Designing a minibinder for the flagellar protein FlgN

The binder covers a long, mostly helical surface of FlgN from a Planctomycetota bacterium, where nonpolar side chains lie among charged and polar ones. The starting design has 75 residues and meets this surface with two helices.

Target sequence: MTDPQFPQQQIVDLSTELSQIMNRITQLHEEQAQVLVDLDEAGMVADYESIEKSRDRDGRILNRLIDEERQRSIVGGELGEAIGLDNPESFCVADAIEFLPEPLAQQMTKLCQMIREQAHGLRAQNRIGEMLGMHAFDRVEVFLSPGAQNLVESETDSTLPAAPQAPRTQDRFDPTN

Starting binder: MKEEEENSEEGKKEFIRLIEILEQSIKSIIINYRIEKGFSGDDEESEEEEEELLEEIAELLKFMIKFFVIFFKLR

Modelled complex:
């Protein structure tokens, strides 16, 4: 170890790995935005085959985003430790930028802004998922017996169990994050 | 197999699809928030956004519970 910048080189190496993760996230976000457009278009004309195909692709993109965010968290923690943060598990990329050479700092600032803007845009598109859920409900209703139709009409009075009922304790709602 | 049995099977199939759609929407909400938090960090806006996210997830869960109750009563 003869390089007086060894701790700085570790920071640069981790930040380079992080920027590669960020680039993959921006690409996945672009793919997801297009899939959500495809879903909206297929939903407007009730093209259920196209809806299913786009939904499957969206699911694969989400799984890859989950994997990349997990890797971002791991690399971020290592970088936070290398920088000397008091609480590395609370690391955010903005905290690292002041420790980087200017070209890399500029690149990561741009990536952070792009990812934030993409995430905001995708959250706004979340209402498309609610619309698709309503379309699927209409299809289920068509296949139900007349007795089922009576139960559906009763539920439209907002008498769902969530009002005064205790929260459900089932594990099937495990967070994937 | 009678028409009611056929309708019940297709109804079960569509209910499962609905649950998968809602689950995927919840996953999308959670992952996009976590990604944004990992790059921008926490602040007062983040707490408001988290509260809005939790409300959106709660509404989707209420929707799922409503369909679950209807489906199992109808079988």
């Amino acid at each position: 170890m003869t390089d007086p910048q060894f701790p700085q080189q570790q920071i640069v190496d981790l930040s380079t790995e992080l920027s590669q993760i960020m680039n993959r996230i921006t690409q996945l976000h672009e793919e997801q935005a297009q899939v959500l457009v495809d879903l909206d278009e297929a939903g407007m004309v009730a093209d259920y085959e196209s809806i299913e195909k786009s939904r499957d692709r969206d699911g694969r993109i989400l799984n890859r985003l989950i994997d990349e965010e997990r890797q971002r968290s791991i690399v971020g923690g290592e970088l936070g430790e290398a920088i000397g943060l008091d609480n590395p598990e609370s690391f955010c990329v903005a905290d690292a930028i002041e420790f980087l050479p200017e070209p890399l700092a500029q690149q990561m600032t741009k990536l952070c802004q792009m990812i934030r803007e993409q995430a905001h845009g995708l959250r706004a598109q979340n209402r498309i998922g609610e619309m698709l859920g309503m379309h699927a409900f209409d299809r289920v209703e068509v296949f139900l017996s007349p007795g089922a139709q009576n139960l559906v009409e009763s539920e439209t009075d907002s008498t769902l169990p969530a009002a005064p009922q205790a929260p459900r304790t089932q594990d099937r709602f495990d967070p994937t994050n | 197999m009678k028409e009611e049995e056929e309708n019940s099977e297709e109804g079960k199939k569509e209910f499962i699809r609905l649950i998968e759609i809602l689950e995927q929407s919840i996953k999308s909400i959670i992952i996009n928030y976590r990604i944004e938090k990992g790059f921008s960090g926490d602040d007062e806006e983040s707490e408001e956004e988290e509260e809005e996210l939790l409300e959106e997830i709660a509404e989707l869960l209420k929707f799922m519970i409503k369909f679950f109750v209807i489906f199992f009563k109808l079988r």

All structures here are computer models, and the effects on binding are predicted from those models, not measured. Each round makes one or more swaps in the reference, meaning the best design so far, and is judged against it.

1. What happens with F to Q at position 67, in the binder's second helix? Result: The swap is expected to make little difference. Glutamine rests against target F137 as phenylalanine does, which suggests that this contact does not require a ring. The binder shifts, gaining hydrogen bonds to target H29 and Q32 while losing some packing and a salt bridge elsewhere. The starting design remains the reference.

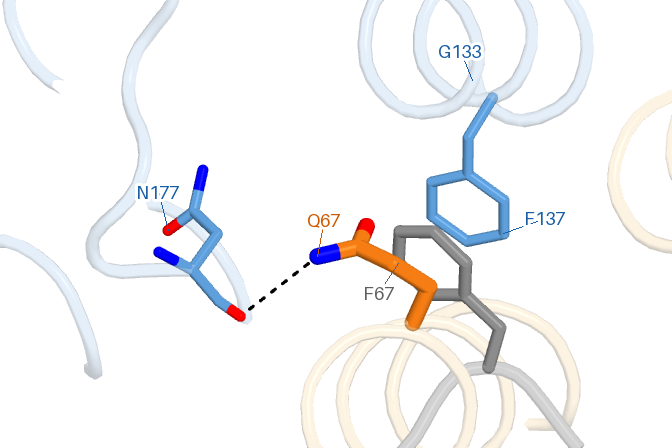
F to Q at position 67 near target G133 and F137, with the old side chain gray, the new one orange and target residues blue. In every panel, a dashed line is a polar contact in that particular model; the text goes by what most predictions agree on, which may be fewer bonds.

2. How does R to M at position 17, in the first helix, fare? Result: It is expected to help. Arginine forms a salt bridge with target E52, whereas methionine lies against target Y48, I51 and E52. A flexible, nonpolar chain probably suits this patch because it can cover the tyrosine and isoleucine as well as the glutamate's carbon stem. The binder also gains hydrogen bonds to target H29 and Q32, and this design becomes the reference.

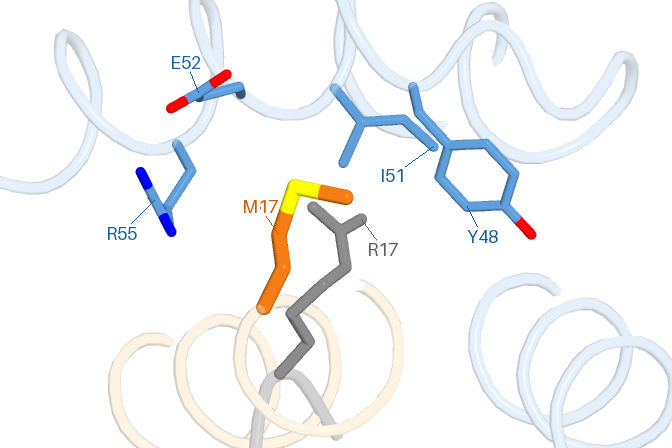
R to M at position 17, with target Y48, I51, E52 and R55.

3. What about G to M at position 11 together with I to W at position 31? Result: No real change is expected. Methionine reaches target V140 and F143, which glycine only grazes. Farther along the first helix, tryptophan keeps isoleucine's contacts with target I66 and E69 but loses L65, and the binder moves. A gain and a loss may cancel, or both swaps may be neutral. Neither is kept.

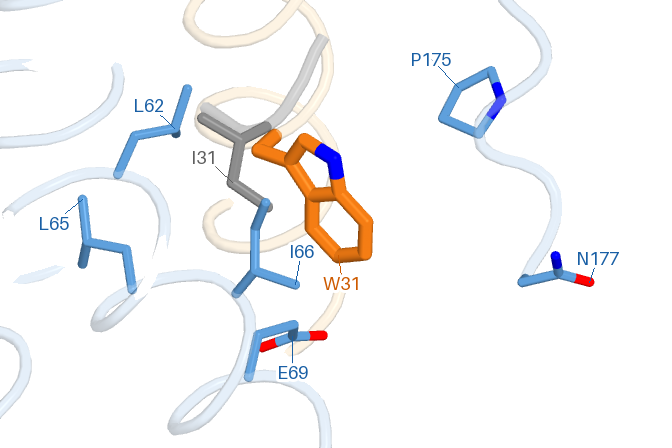
I to W at position 31, with target L62, L65, I66 and E69.

4. What does L to F at position 60 do? Result: This swap is expected to hurt. Leucine, on the second helix, sits against target E130, while phenylalanine finds no lasting partner. The rigid ring may fit poorly where the smaller, branched chain can settle, so extra nonpolar bulk brings no extra contact here. Leucine stays.

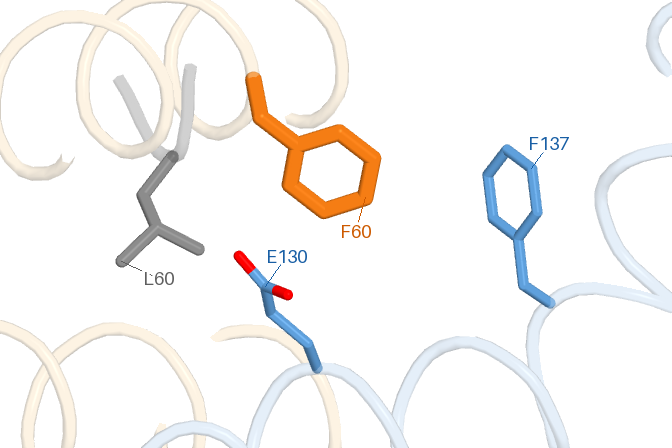
L to F at position 60, with target E130 and F137.

5. How does the design respond to I to R at position 70? Result: Predicted binding is about the same. Near the end of the second helix, a nonpolar contact with target V152 gives way to a salt bridge with target E141. Charged groups must shed some water to pair up, which may explain why the new bridge brings no clear benefit. The reference is unchanged.

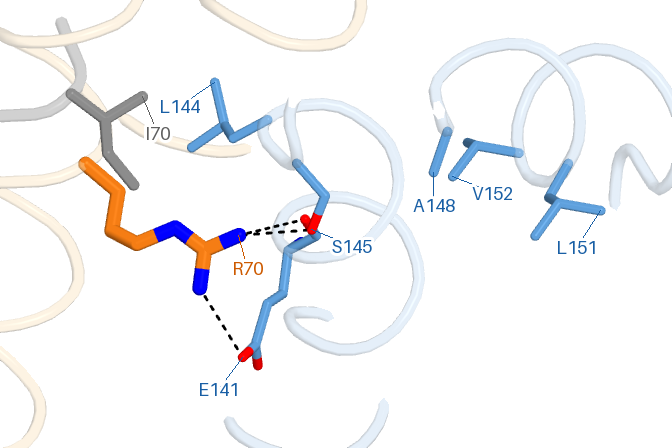
I to R at position 70, with target E141, L144, S145 and V152.

6. What follows from E to Q at position 20? Result: It is expected neither to help nor to hurt. Glutamate lies along target R55 and forms a salt bridge with it. Glutamine, similar in shape but neutral, keeps the packing and offers a hydrogen bond instead. The negative charge therefore seems dispensable, though the reference retains glutamate.

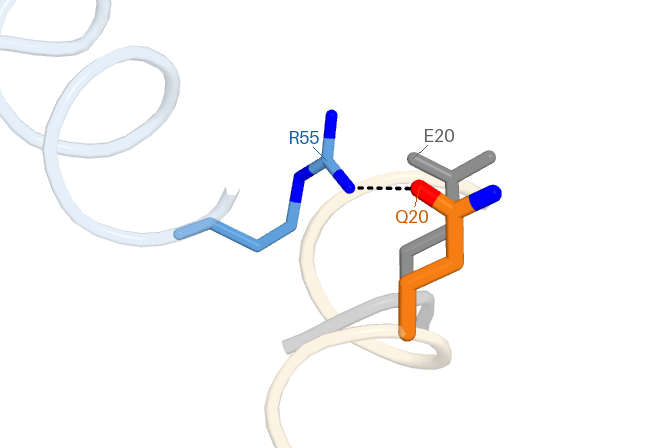
E to Q at position 20, with target R55.

7. What comes of E to L at position 10 plus E to I at position 14? Result: Together they are expected to help. Position 10, previously without a steady partner, now meets target F143. Position 14 keeps target Y48 and adds V140 and F143 as the binder shifts. Nonpolar chains plausibly match this greasy, aromatic patch better than glutamates, although the round cannot divide the credit. Both swaps enter the reference.

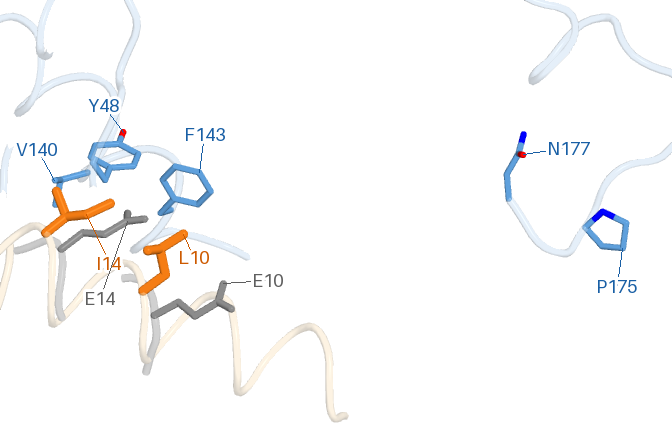
E to L at position 10 and E to I at position 14, with target Y48, V140 and F143.

8. What if I to E at position 14 accompanies L to K at position 74? Result: The expected effect is neutral. Glutamate still touches target Y48 and V140 but loses F143, and lysine gives up leucine's contacts with target L144 and S145. In the shifted arrangement binder N7 picks up target F143, perhaps offsetting part of the loss. The contacts do not fully explain this tolerance. Neither swap is retained.

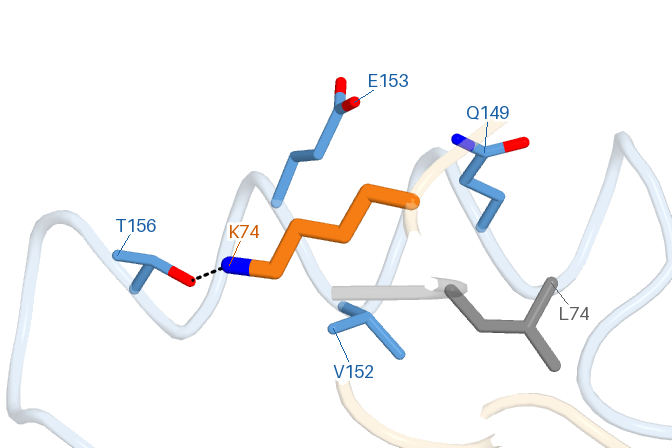
L to K at position 74, with the old binder overlaid on the new pose and target Q149, V152, E153 and T156 drawn.

9. How do L to M at position 18 and I to T at position 70 compare with the reference? Result: They are expected to leave binding much as it is. Methionine keeps leucine's contact with target A136 but not F137, while position 70 moves from target F137 to E141. Position 18 remains nonpolar, which may be why the change is tolerated. The reference stands.

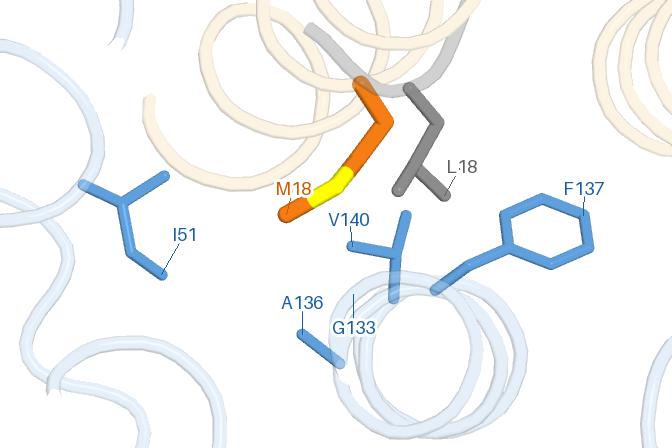
L to M at position 18, with target I51, G133, A136, F137 and V140.

10. What is the effect of I to V at position 14 with F to Y at position 63? Result: Neither help nor harm is expected. The shorter valine holds target Y48 and V140 but no longer reaches F143. Tyrosine preserves phenylalanine's contact with target M134 and adds F137. Both swaps are conservative and appear to preserve enough of the packing, but neither is carried forward.

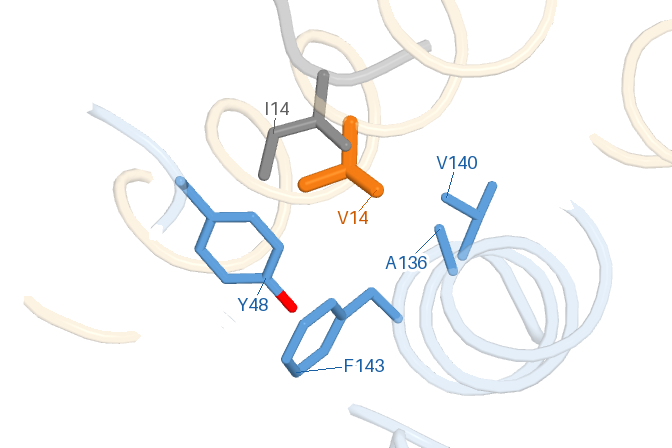
I to V at position 14, with target Y48, A136, V140 and F143.

11. Where does I to D at position 31 lead? Result: The swap is expected to hurt. Isoleucine nestles against target L65, I66 and E69, whereas aspartate only brushes L62 and I66. A short, charged side chain is probably a poor match for these nonpolar residues, especially near the negative E69. Hydrogen bonds to target H29, H120 and V93 also disappear. The reference keeps isoleucine.

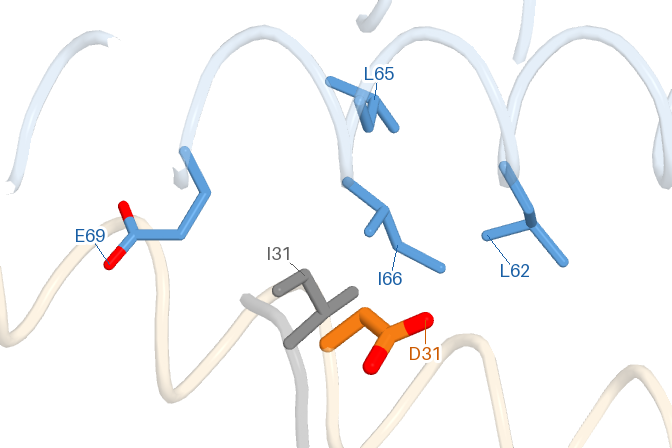
I to D at position 31, with target L62, L65, I66 and E69.

12. What happens with I to F at position 35 and E to M at position 45? Result: The pair is expected to hurt a great deal. Phenylalanine retains isoleucine's contacts with target I25, L65 and E69 and adds H29, while position 45 has no stable contact before or after. Elsewhere, binder E36 loses its salt bridge to target R116, hydrogen bonds to target D58 and Q32 vanish, and binder R34 comes near the like-charged target R72. The ring may disturb the surrounding fit, though its effect is not isolated. Both swaps are dropped.

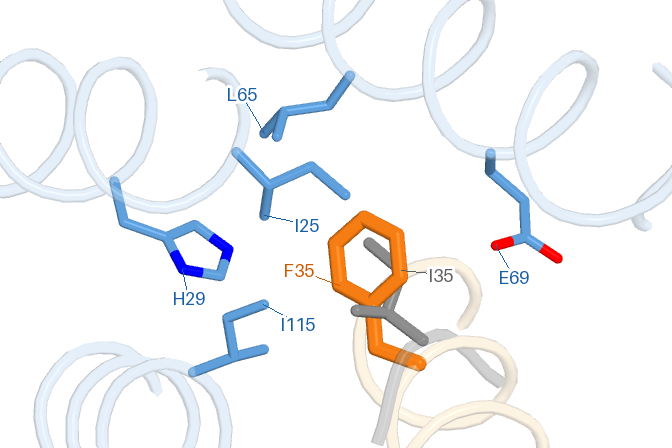
I to F at position 35, with target I25, H29, L65, E69 and I115.

13. How does F to Q at position 63 turn out? Result: Little change in binding is expected. Phenylalanine leans on target M134, while glutamine makes only glancing contact with E130 and M134. Since losing the ring has no evident cost, this packing probably contributes little. The reference stays as it is.

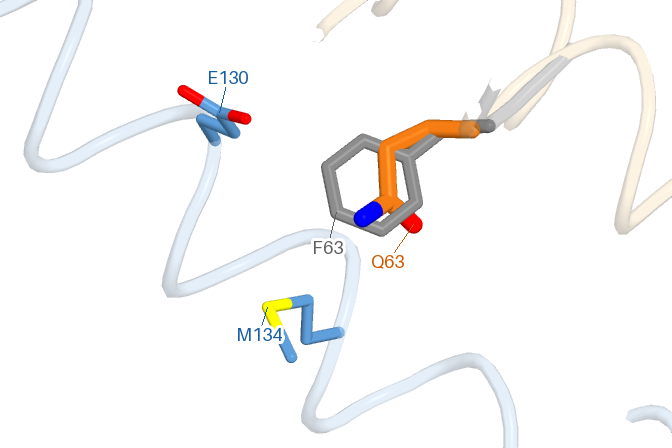
F to Q at position 63, with target E130 and M134.

14. What about S to A at position 8 combined with L to K at position 18? Result: This combination is expected to hurt. Alanine loses serine's faint contact with target L144. Lysine keeps target F137 and donates a hydrogen bond to the backbone of G133, but gives up leucine's packing against A136. The cost of placing a charge among nonpolar residues may outweigh that bond, although either swap could contribute. Neither is adopted.

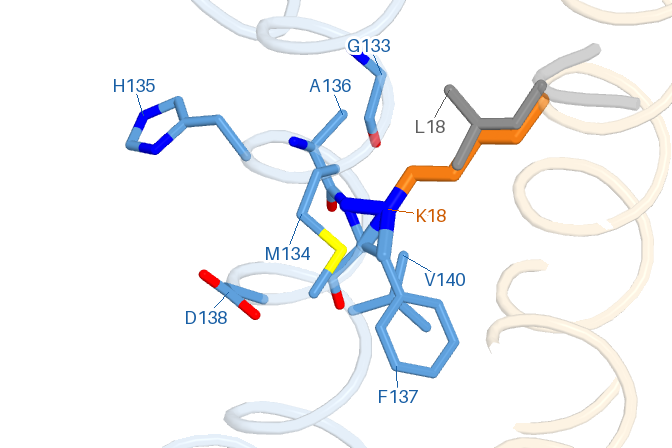
L to K at position 18, with target G133, A136 and F137.

15. What do K to Y at position 27 and E to Q at position 56 bring? Result: They are expected to help. Tyrosine settles against target L62, which lysine hardly reaches. Glutamine trades a salt bridge with target R123 for a hydrogen bond to its backbone. As the binder shifts, its E36 pairs with target R123, though some backbone hydrogen bonding near target V93 and A94 is lost. Better cover of the leucine and rearranged charge pairing are both plausible causes. The two swaps join the reference together.

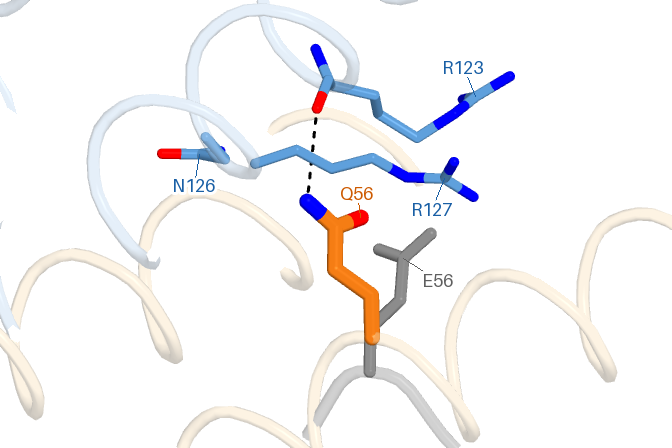
E to Q at position 56, with target R123, N126 and R127.

16. How does the binder fare with N to L at position 7 and L to R at position 18? Result: These swaps are expected to hurt badly. Leucine at position 7 contacts target L144, where asparagine only skims F143. Arginine lies against target F137 in place of leucine's contact with A136, and the distant binder E36 loses target A119 and H120. As in round 14, a positive charge at position 18 is a likely but unproven cause. The reference is retained.

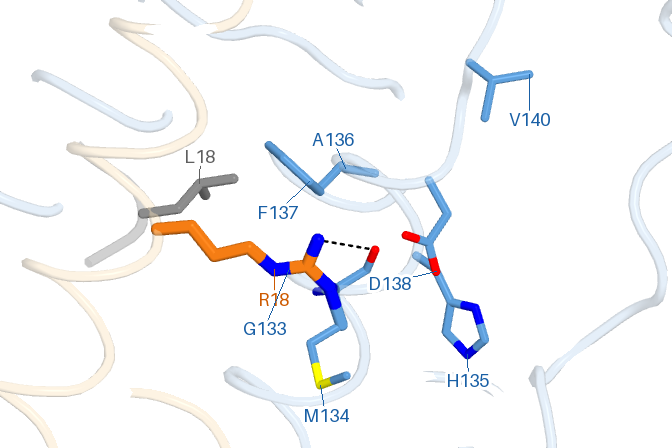
L to R at position 18, with target G133, A136, F137 and V140.

17. What follows from I to D at position 29 with N to Q at position 32? Result: The change is expected to hurt severely. Aspartate replaces packing against target N126 with a hydrogen bond, but sits close to the negative target E130. Glutamine keeps asparagine's hydrogen bonds to target H29 and Q32 and adds packing against H29, A119, L122 and R123. The binder shifts, and its M17 and I21 lose target R55. Charge repulsion, crowding by the longer amide, or both may outweigh the added contacts. Neither swap is kept.

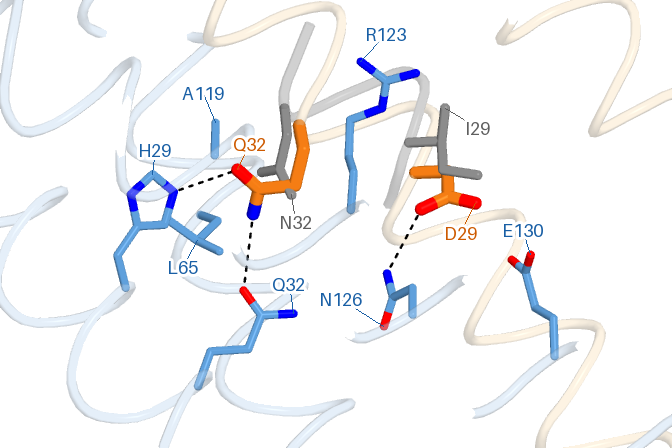
I to D at position 29 and N to Q at position 32, with target H29, Q32, A119, R123, N126 and E130.

The best design overall is the reference from round 15, which is predicted to bind far better than the start. It carries E to L at position 10, E to I at position 14, R to M at position 17, K to Y at position 27 and E to Q at position 56, and its interface is modelled with confidence.

Final binder: MKEEEENSELGKKIFIMLIEILEQSIYSIIINYRIEKGFSGDDEESEEEEEELLEQIAELLKFMIKFFVIFFKLR

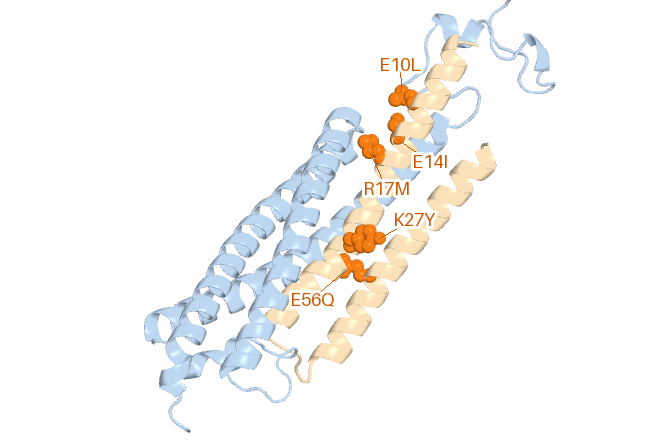
The whole final complex, with the target pale blue, the binder pale orange and side chains that differ from the start shown as orange spheres.

What does FlgN want from a binder? The predictions favor nonpolar cover along the first helix: methionine at position 17 against target Y48 and I51, and aliphatic chains at positions 10 and 14 near target F143, although position 14 tolerates alternatives. They also favor tyrosine at position 27, on target L62, in combination with glutamine at position 56. Leucine at position 18 and isoleucines at positions 31 and 35 are worth keeping.

Binder Q24, S28 and N32 supply hydrogen bonds, binder E36 pairs with target R116 and R123, and binder F39 sits among target M22, I25, V93 and I115, though none of these is tested alone. The second helix is more forgiving, accepting polar residues at positions 63, 67 and 70, but position 60 does better with leucine than phenylalanine.

The predictions argue against aspartate at position 31 and, on the evidence of paired swaps, against a positive charge at position 18, a bulky ring at position 35, and aspartate at position 29 alongside glutamine at position 32. They favor side chains that match the local shape and polarity over those that merely add contacts.